# A nanobody against a metal-sensitive transcriptional regulator

The target was a metal-sensitive transcriptional regulator from the Patescibacteria group, possibly a single domain of it.

Target sequence: MHKLQKKEVLRRLSIISGHLKRVTKMVEDDQYCIDTLNQSLAVQRALQKVDSLILDNHLHSCVSDALKGQGKKSDQAISELLSLYERSAR

Starting nanobody, numbered sequentially: EVQLQESGGGLVQAGGSLRLSCAASGRTLSTVPFGWFRQAPGKEREFVAEINADGDSTYYADSVKGRFTISRDNAKNTVYLQMNSLKPEDTAVYYCAAINLETLDYDYWGQGTQVTVSS

Backbone model:
């Protein structure tokens, strides 16, 4: 992962971790369940944004490898991505 | 919606101090991270400081580290920027901003407060 993108991913994960602590506190305090669920869904959406950032970086690496004539390396990375998607769809 | 209002700007001599405040309305500050940004005439807006929702993690631009302190008082729905050892280079409009927890971007902004540091 590119150094600048790694730093941004880590910053976003830190924010999500704090938000999840807040959801935990909402449950401990017996707050209204719909409000708690809305915050839990927000945590999930934020995680999906981070997954997209990681995936975007991986896809750019695959394209870069193809342009450098490293087709086998690019093909391996694409195969790994397809395997990951199949597991997540289960 | 989050509405943000900065205050505390003004004219100060080099070496002096100012404390900026950012009052939020529309929801509690305890649920979102906040940041301060600044924009000098003819320059792009730049990051100054960020504080997480709980107040236990902070980040600073290198140009202000050791001189500026971001803090928050969640009971008062207010975020602060304590600016010490001010320099003429700190002259700018200062903006308070809040992170949208779904996008993780600074989507909410105040209108800014002018800070002018004279030599």
């Amino acid at each position: 992962m590119h150094k600048l993108q790694k730093k941004e991913v880590l910053r976003r994960l830190s924010i999500i971790s704090g938000h999840l602590k807040r959801v935990t506190k909402m449950v401990e305090d017996d707050q209204y369940c719909i409000d708690t669920l809305n915050q839990s869904l927000a945590v999930q959406r934020a995680l999906q944004k981070v997954d997209s950032l990681i995936l975007d970086n991986h896809l750019h690496s695959c394209v870069s490898d193809a342009l450098k004539g490293q087709g086998k390396k690019s093909d391996q990375a694409i195969s790994e991505l397809l395997s990951l998607y199949e597991r997540s769809a289960r | 919606e989050v509405q943000l209002q900065e205050s505390g700007g003004g004219l100060v001599q080099a070496g002096g101090s100012l404390r900026l405040s950012c009052a939020a309305s529309g929801r509690t500050l305890s649920t979102v991270p906040f940041g301060w940004f600044r924009q000098a005439p003819g320059k792009e807006r730049e990051f100054v400081a960020e504080i997480n929702a709980d107040g236990d993690s902070t980040y600073y631009a290198d140009s202000v580290k050791g001189r500026f302190t971001i803090s928050r008082d969640n009971a008062k729905n207010t975020v602060y920027l304590q600016m010490n050892s001010l320099k003429p280079e700190d002259t700018a409009v200062y903006y308070c901003a809040a992170i949208n927890l779904e996008t993780l971007d600074y989507d909410y902004w105040g209108q800014g407060t002018q800070v002018t540091v004279s030599s």

All structures and binding effects here were computed rather than measured, and they may be mistaken.

## CDR3 beside target R45

The first variant, E102Y, scored below the starting design. The binder's E102 had rested against target A42 and R45, forming a salt bridge with the arginine. Tyrosine cannot supply that negative charge, a plausible reason for the drop, although the variant had no reliable pose to inspect.

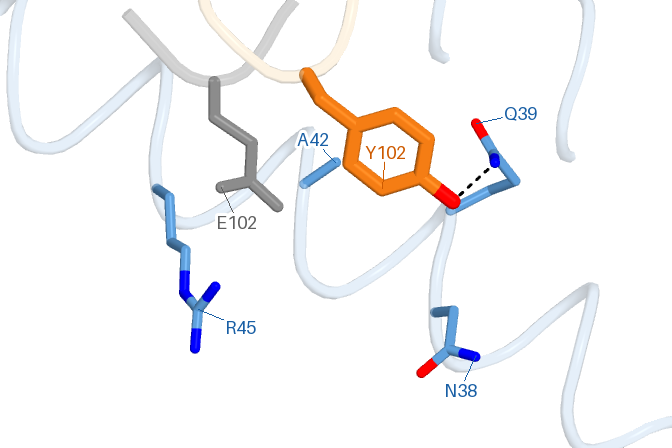
E102Y near target A42 and R45, with the old side chain gray, the new one orange and target residues blue. The close-ups each come from a single predicted structure, whose polar contacts are dashed; the description keeps to bonds found in a majority of the models.

E102L was also predicted to be harmful. Leucine is closer to glutamate in size but offers R45 no charged partner. Its placement was uncertain too, and the starting design remained the baseline.

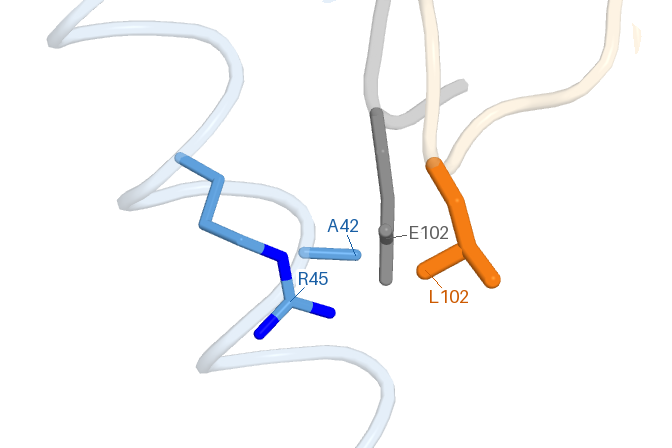
E102L beside target A42 and R45.

## The helix carrying target R11, I15 and R22

With Y59R in CDR2, the modelled interface improved, and this became the baseline. The tyrosine had made no consistent contact, whereas the arginine lay against target R11, and binder L104 gained a contact with target I15. Two neighboring positive charges would normally repel. Arginines can stack, however, and binder E50, already paired with R11, may have offset the charge.

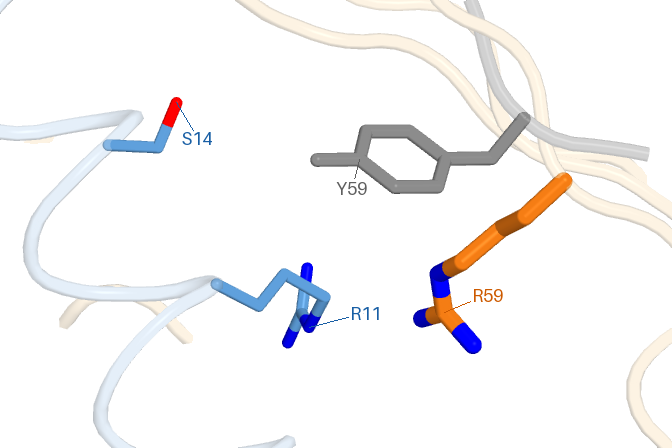
Y59R near target R11 and S14.

T31L + E50Y + I99M + L104I ranked far lower. Previously, T31 had touched target R22, I99 had grazed R11 and I15, and L104 had nestled among R12, I15, I16 and A46. Losing the E50 salt bridge or reshaping that leucine could have been costly, but four mutations and an unsettled pose left the cause open.

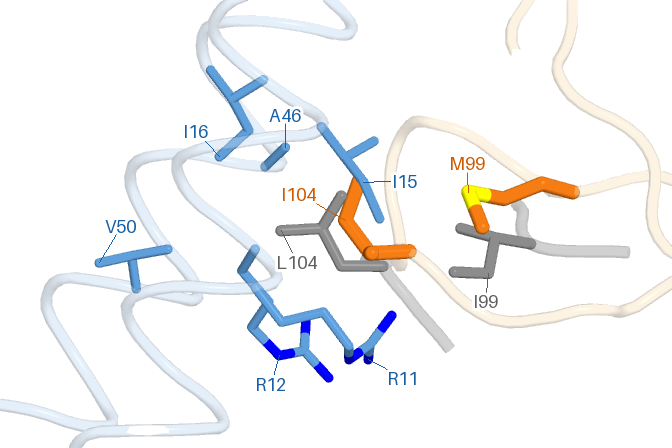
L104I and I99M among target R11, R12, I15, I16 and A46.

P33V + E102S scored far below the baseline and could not be placed with confidence. P33 had contacted target I15, while E102 had by now added a main-chain hydrogen bond with A46. Serine is too short and too neutral to replace glutamate's pairing with R45, though the valine may have contributed.

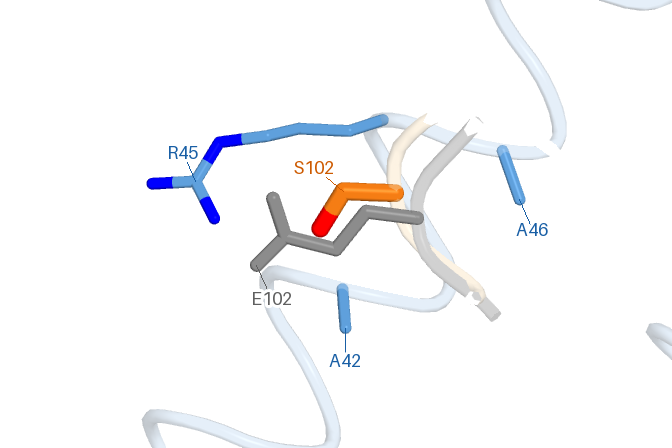
E102S near target A42, R45 and A46.

The modelled interface deteriorated sharply with T31L + R59Y + I99Y + L101F. This variant undid the arginine at 59, removed the hydroxyl near target R22, and put aromatic rings where I99 had skimmed R11 and I15 and L101 had met H19. Crowding was conceivable, but no dependable pose emerged to show it.

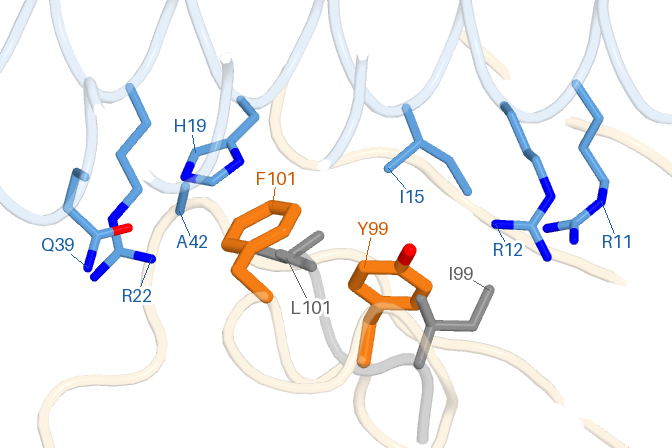
L101F and I99Y near target R11, I15, H19 and R22.

## The salt bridges to target R45 and R11

E102Y, now on the baseline carrying R59, ranked lower. This time the pose was interpretable: tyrosine still lay against target A42 and R45 and hydrogen-bonded to the backbone of N38. The salt bridge and the main-chain bond with A46 were gone, suggesting that the new bond did not make up for them.

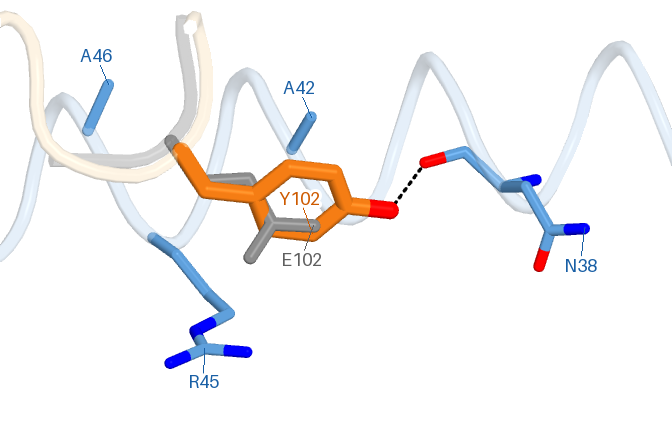
E102Y with target N38, A42, R45 and A46.

E50W was predicted to be very harmful, leaving no trustworthy pose. As a lone mutation, it showed that position 50 mattered. The glutamate had formed a salt bridge with target R11, so the lost charge, the bulk of the indole, or both were probably responsible.

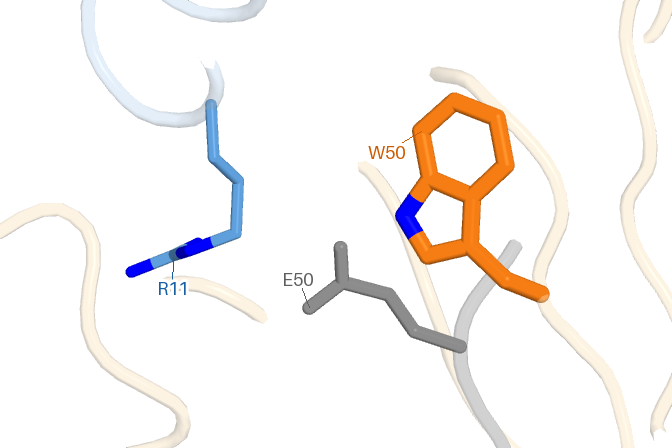
E50W beside target R11.

## The CDR1 and CDR2 flanks and the CDR3 core

T28F + R59W scored below the baseline. Unlike the threonine, F28 reached target D35 and Q39, and binder R27 gained a salt bridge with D35. Meanwhile, W59 lost the arginine's contact with R11. That loss may have outweighed the CDR1 gains, but neither mutation was tested alone.

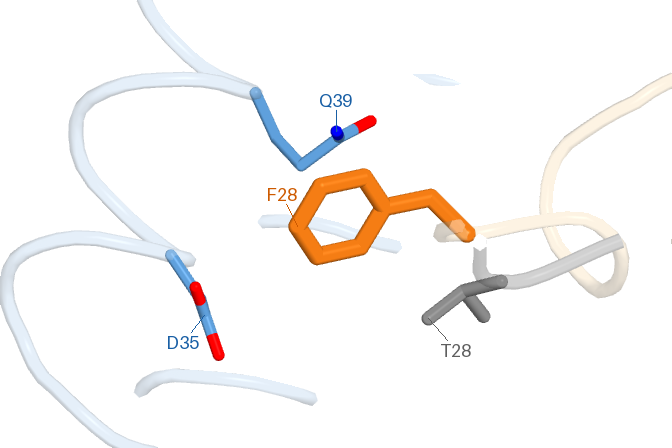
T28F near target D35 and Q39, with the old binder laid onto the new pose.

A53W + R59Y + I99L + L104A ranked lower as well, and the nanobody shifted on the target. W53 made a new contact with target R22, Y59 touched R11, and L99 only brushed I15. A104 kept A46 and formed a backbone hydrogen bond to R12, but lost the leucine's hydrophobic contacts with I15 and I16.

Elsewhere, binder F47, E50 and D62 gained contacts with target R11, I15 and K7, respectively, while E102 let go of A42 and A46 and T103 lost its backbone bond to R12. The new peripheral contacts apparently did not compensate for a loosened CDR3.

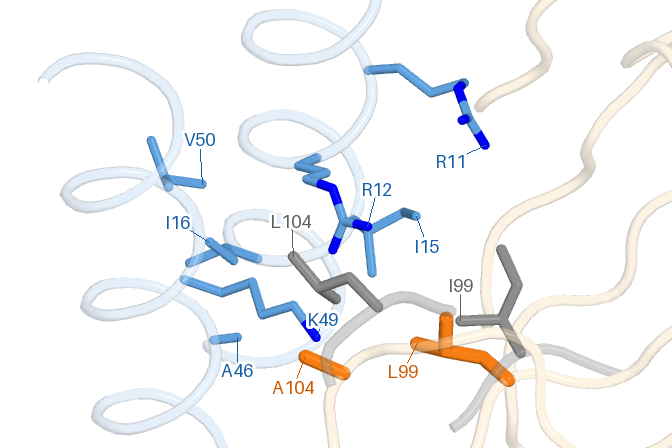
L104A and I99L near target R12, I15, I16 and A46.

The modelled interface deteriorated with T31V + D105S. Valine preserved the contact with target R22, but serine gave up D105's salt bridge with R12. The backbone bonds from E102 to A46 and from T103 to R12 also disappeared. CDR3 seemed less well anchored, though the cost could not be assigned to either mutation.

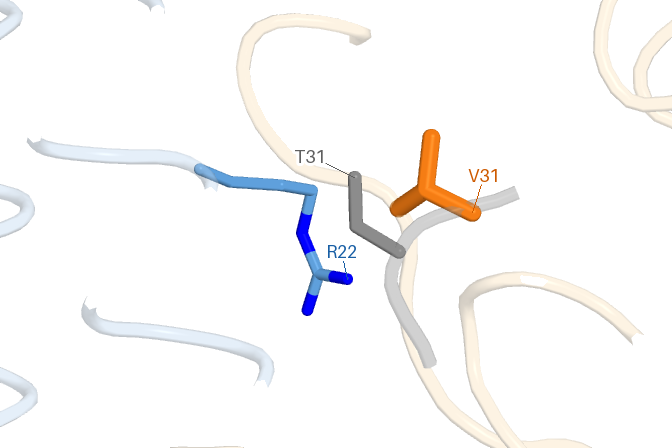
T31V beside target R22.

E102L + L104I scored far below the baseline, with no convincing binding mode. It removed the charge facing target R45 and altered the side chain seated among R12, I15, I16 and A46. Since E102L alone had cost less on the starting design, isoleucine's branch near the backbone may have fitted this site poorly.

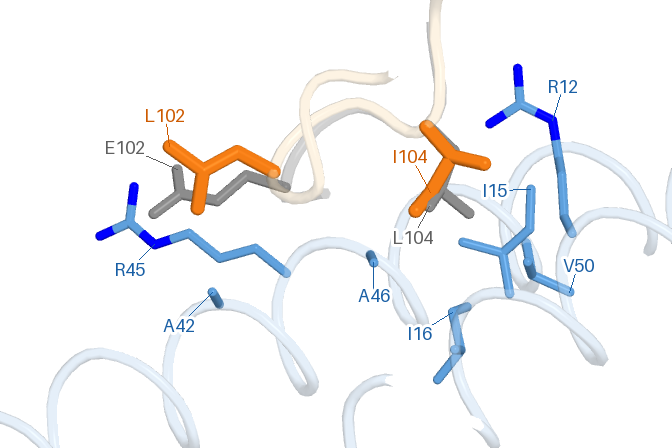
L104I and E102L near target I15, I16, A42, R45 and A46.

E50R + E102K + L104T + D105E was predicted to be strongly harmful. Positive charges replaced the acidic partners of target R11 and R45, a small polar residue replaced the leucine against I15 and I16, and the partner of R12 grew longer. Repulsion was a likely contributor, but the pose was too uncertain to confirm it.

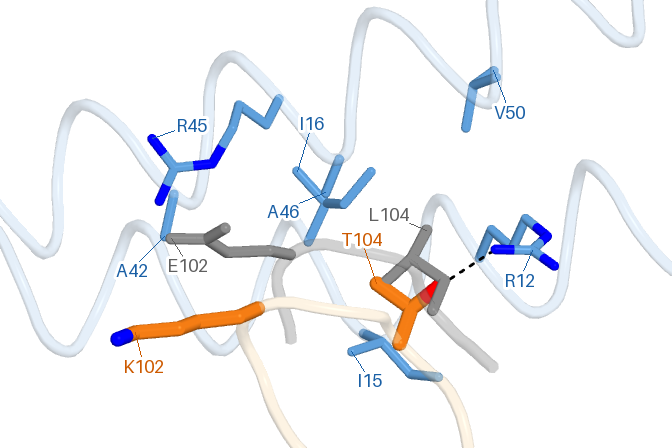
L104T and E102K near target R12, I15, I16, R45 and A46.

## CDR1 along the helix and CDR3 near target K49

T31E + P33W ranked higher and was carried forward. Proline had touched only target I15, whereas tryptophan spread across R11, S14 and I15, and binder I99 settled against I15 too. E31 kept the contact with R22, a suitable neighbor for an acid, although no salt bridge appeared. R59's contact with R11 and T103's backbone bond to R12 were lost. The ring's broader coverage was an attractive explanation, but the two mutations were not separated.

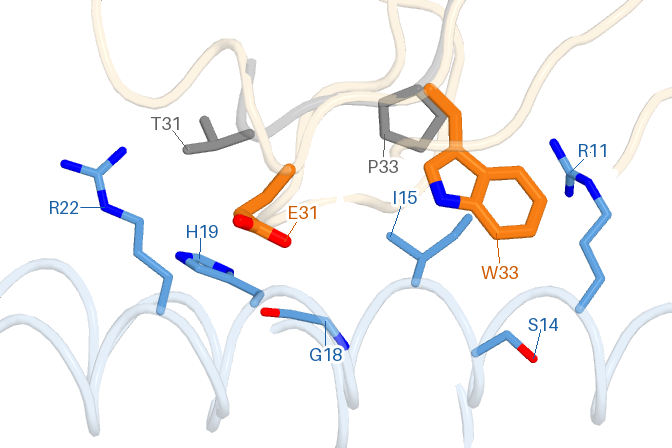
P33W and T31E along target R11, S14, I15 and R22.

T28M + V32A + T103Q + D105S was predicted to be helpful and became the next baseline. T28 had come to touch target R22, and the longer methionine reached Q39 as well. T103 had only skirted R12 and K49, whereas glutamine lay along K49 and hydrogen-bonded to it. Position 32 made no lasting contact either way. S105 again surrendered the R12 salt bridge, which was thus dispensable in this combination, perhaps because of the added reach at 28 and 103.

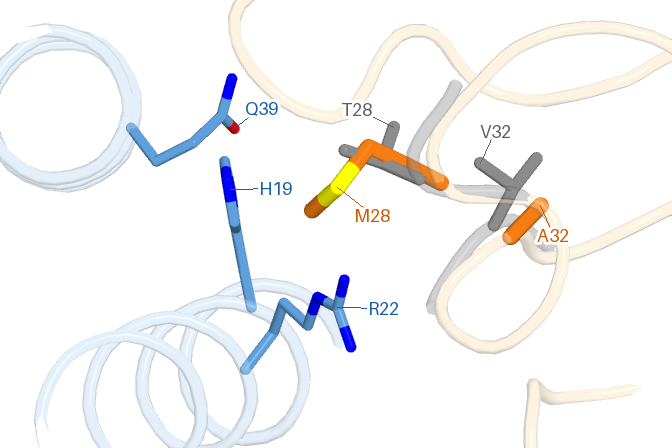
T28M and V32A near target H19, R22 and Q39.

I99Y + E102L + L104E + Y106R ranked far lower and yielded no reliable pose. In the baseline, I99 touched target I15, Y106 grazed R11, and E102 lay against A42 and R45, though without a clear salt bridge. Putting a carboxylate into L104's largely hydrophobic site and another positive charge near R11 could both have hurt.

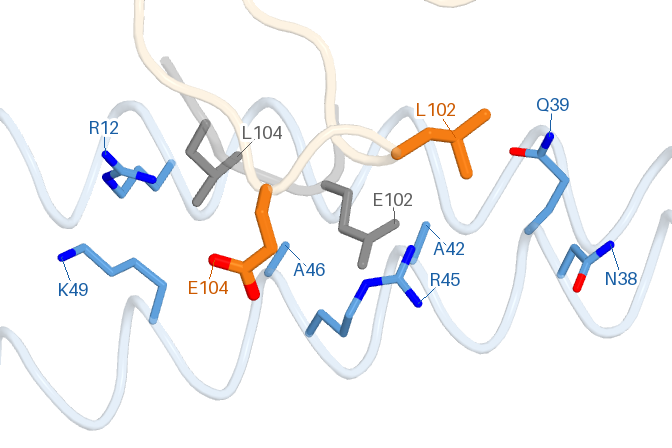
E102L and L104E near target R12, A42, R45 and A46.

With M28T + E31V + W33S + E102L, the modelled interface deteriorated greatly and the pose moved. T28 lost target Q39 and scarcely reached R22, V31 made a backbone hydrogen bond to R22, and S33 retained only a trace of tryptophan's coverage, at I15. L102 still met A42 and R45.

Binder N52, A53 and D54 picked up contacts with target S14, G18 and K21, but I99 left I15 and Q103 left K49. Shrinking the CDR1 side chains may have removed support that kept CDR3 in place.

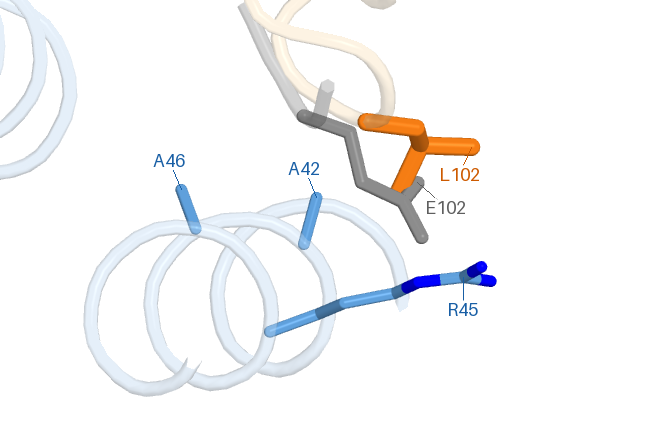
E102L against target A42, R45 and A46.

## What the target wants from a binder

The best design carried T28M + T31E + V32A + P33W + Y59R + T103Q + D105S. It ranked far higher than the start, and its predicted interface was moderately confident.

Final sequence: EVQLQESGGGLVQAGGSLRLSCAASGRMLSEAWFGWFRQAPGKEREFVAEINADGDSTRYADSVKGRFTISRDNAKNTVYLQMNSLKPEDTAVYYCAAINLEQLSYDYWGQGTQVTVSS

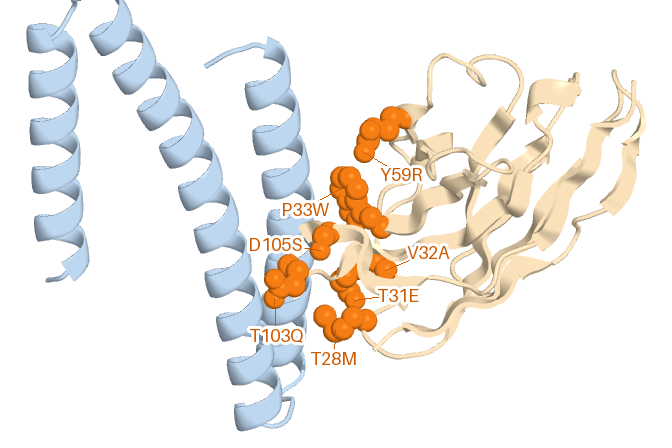
The final complex, with the target pale blue, the binder pale orange and side chains that differ from the start as orange spheres.

The predictions favored hydrophobic coverage around target I15, supplied by binder W33, I99 and L104, with L104 also reaching R12, I16 and A46, and L101 resting on H19. They favored glutamate at binder 50, paired with target R11, and at 102, beside R45, even though the latter salt bridge was absent from the final model. Arginine at 59 helped on its own despite the like charge of R11.

At the edges, the preferred designs had long side chains: M28 against target R22 and Q39, E31 against R22, and Q103 hydrogen-bonded to K49. These, like W33, arrived in combinations, so their individual worth remained uncertain.

The predictions argued against replacing E50 or E102, since every variant that did so ranked lower. The same held for L104, although it was only ever changed alongside other residues. New contacts at the rim were not enough when CDR3 lost its hold.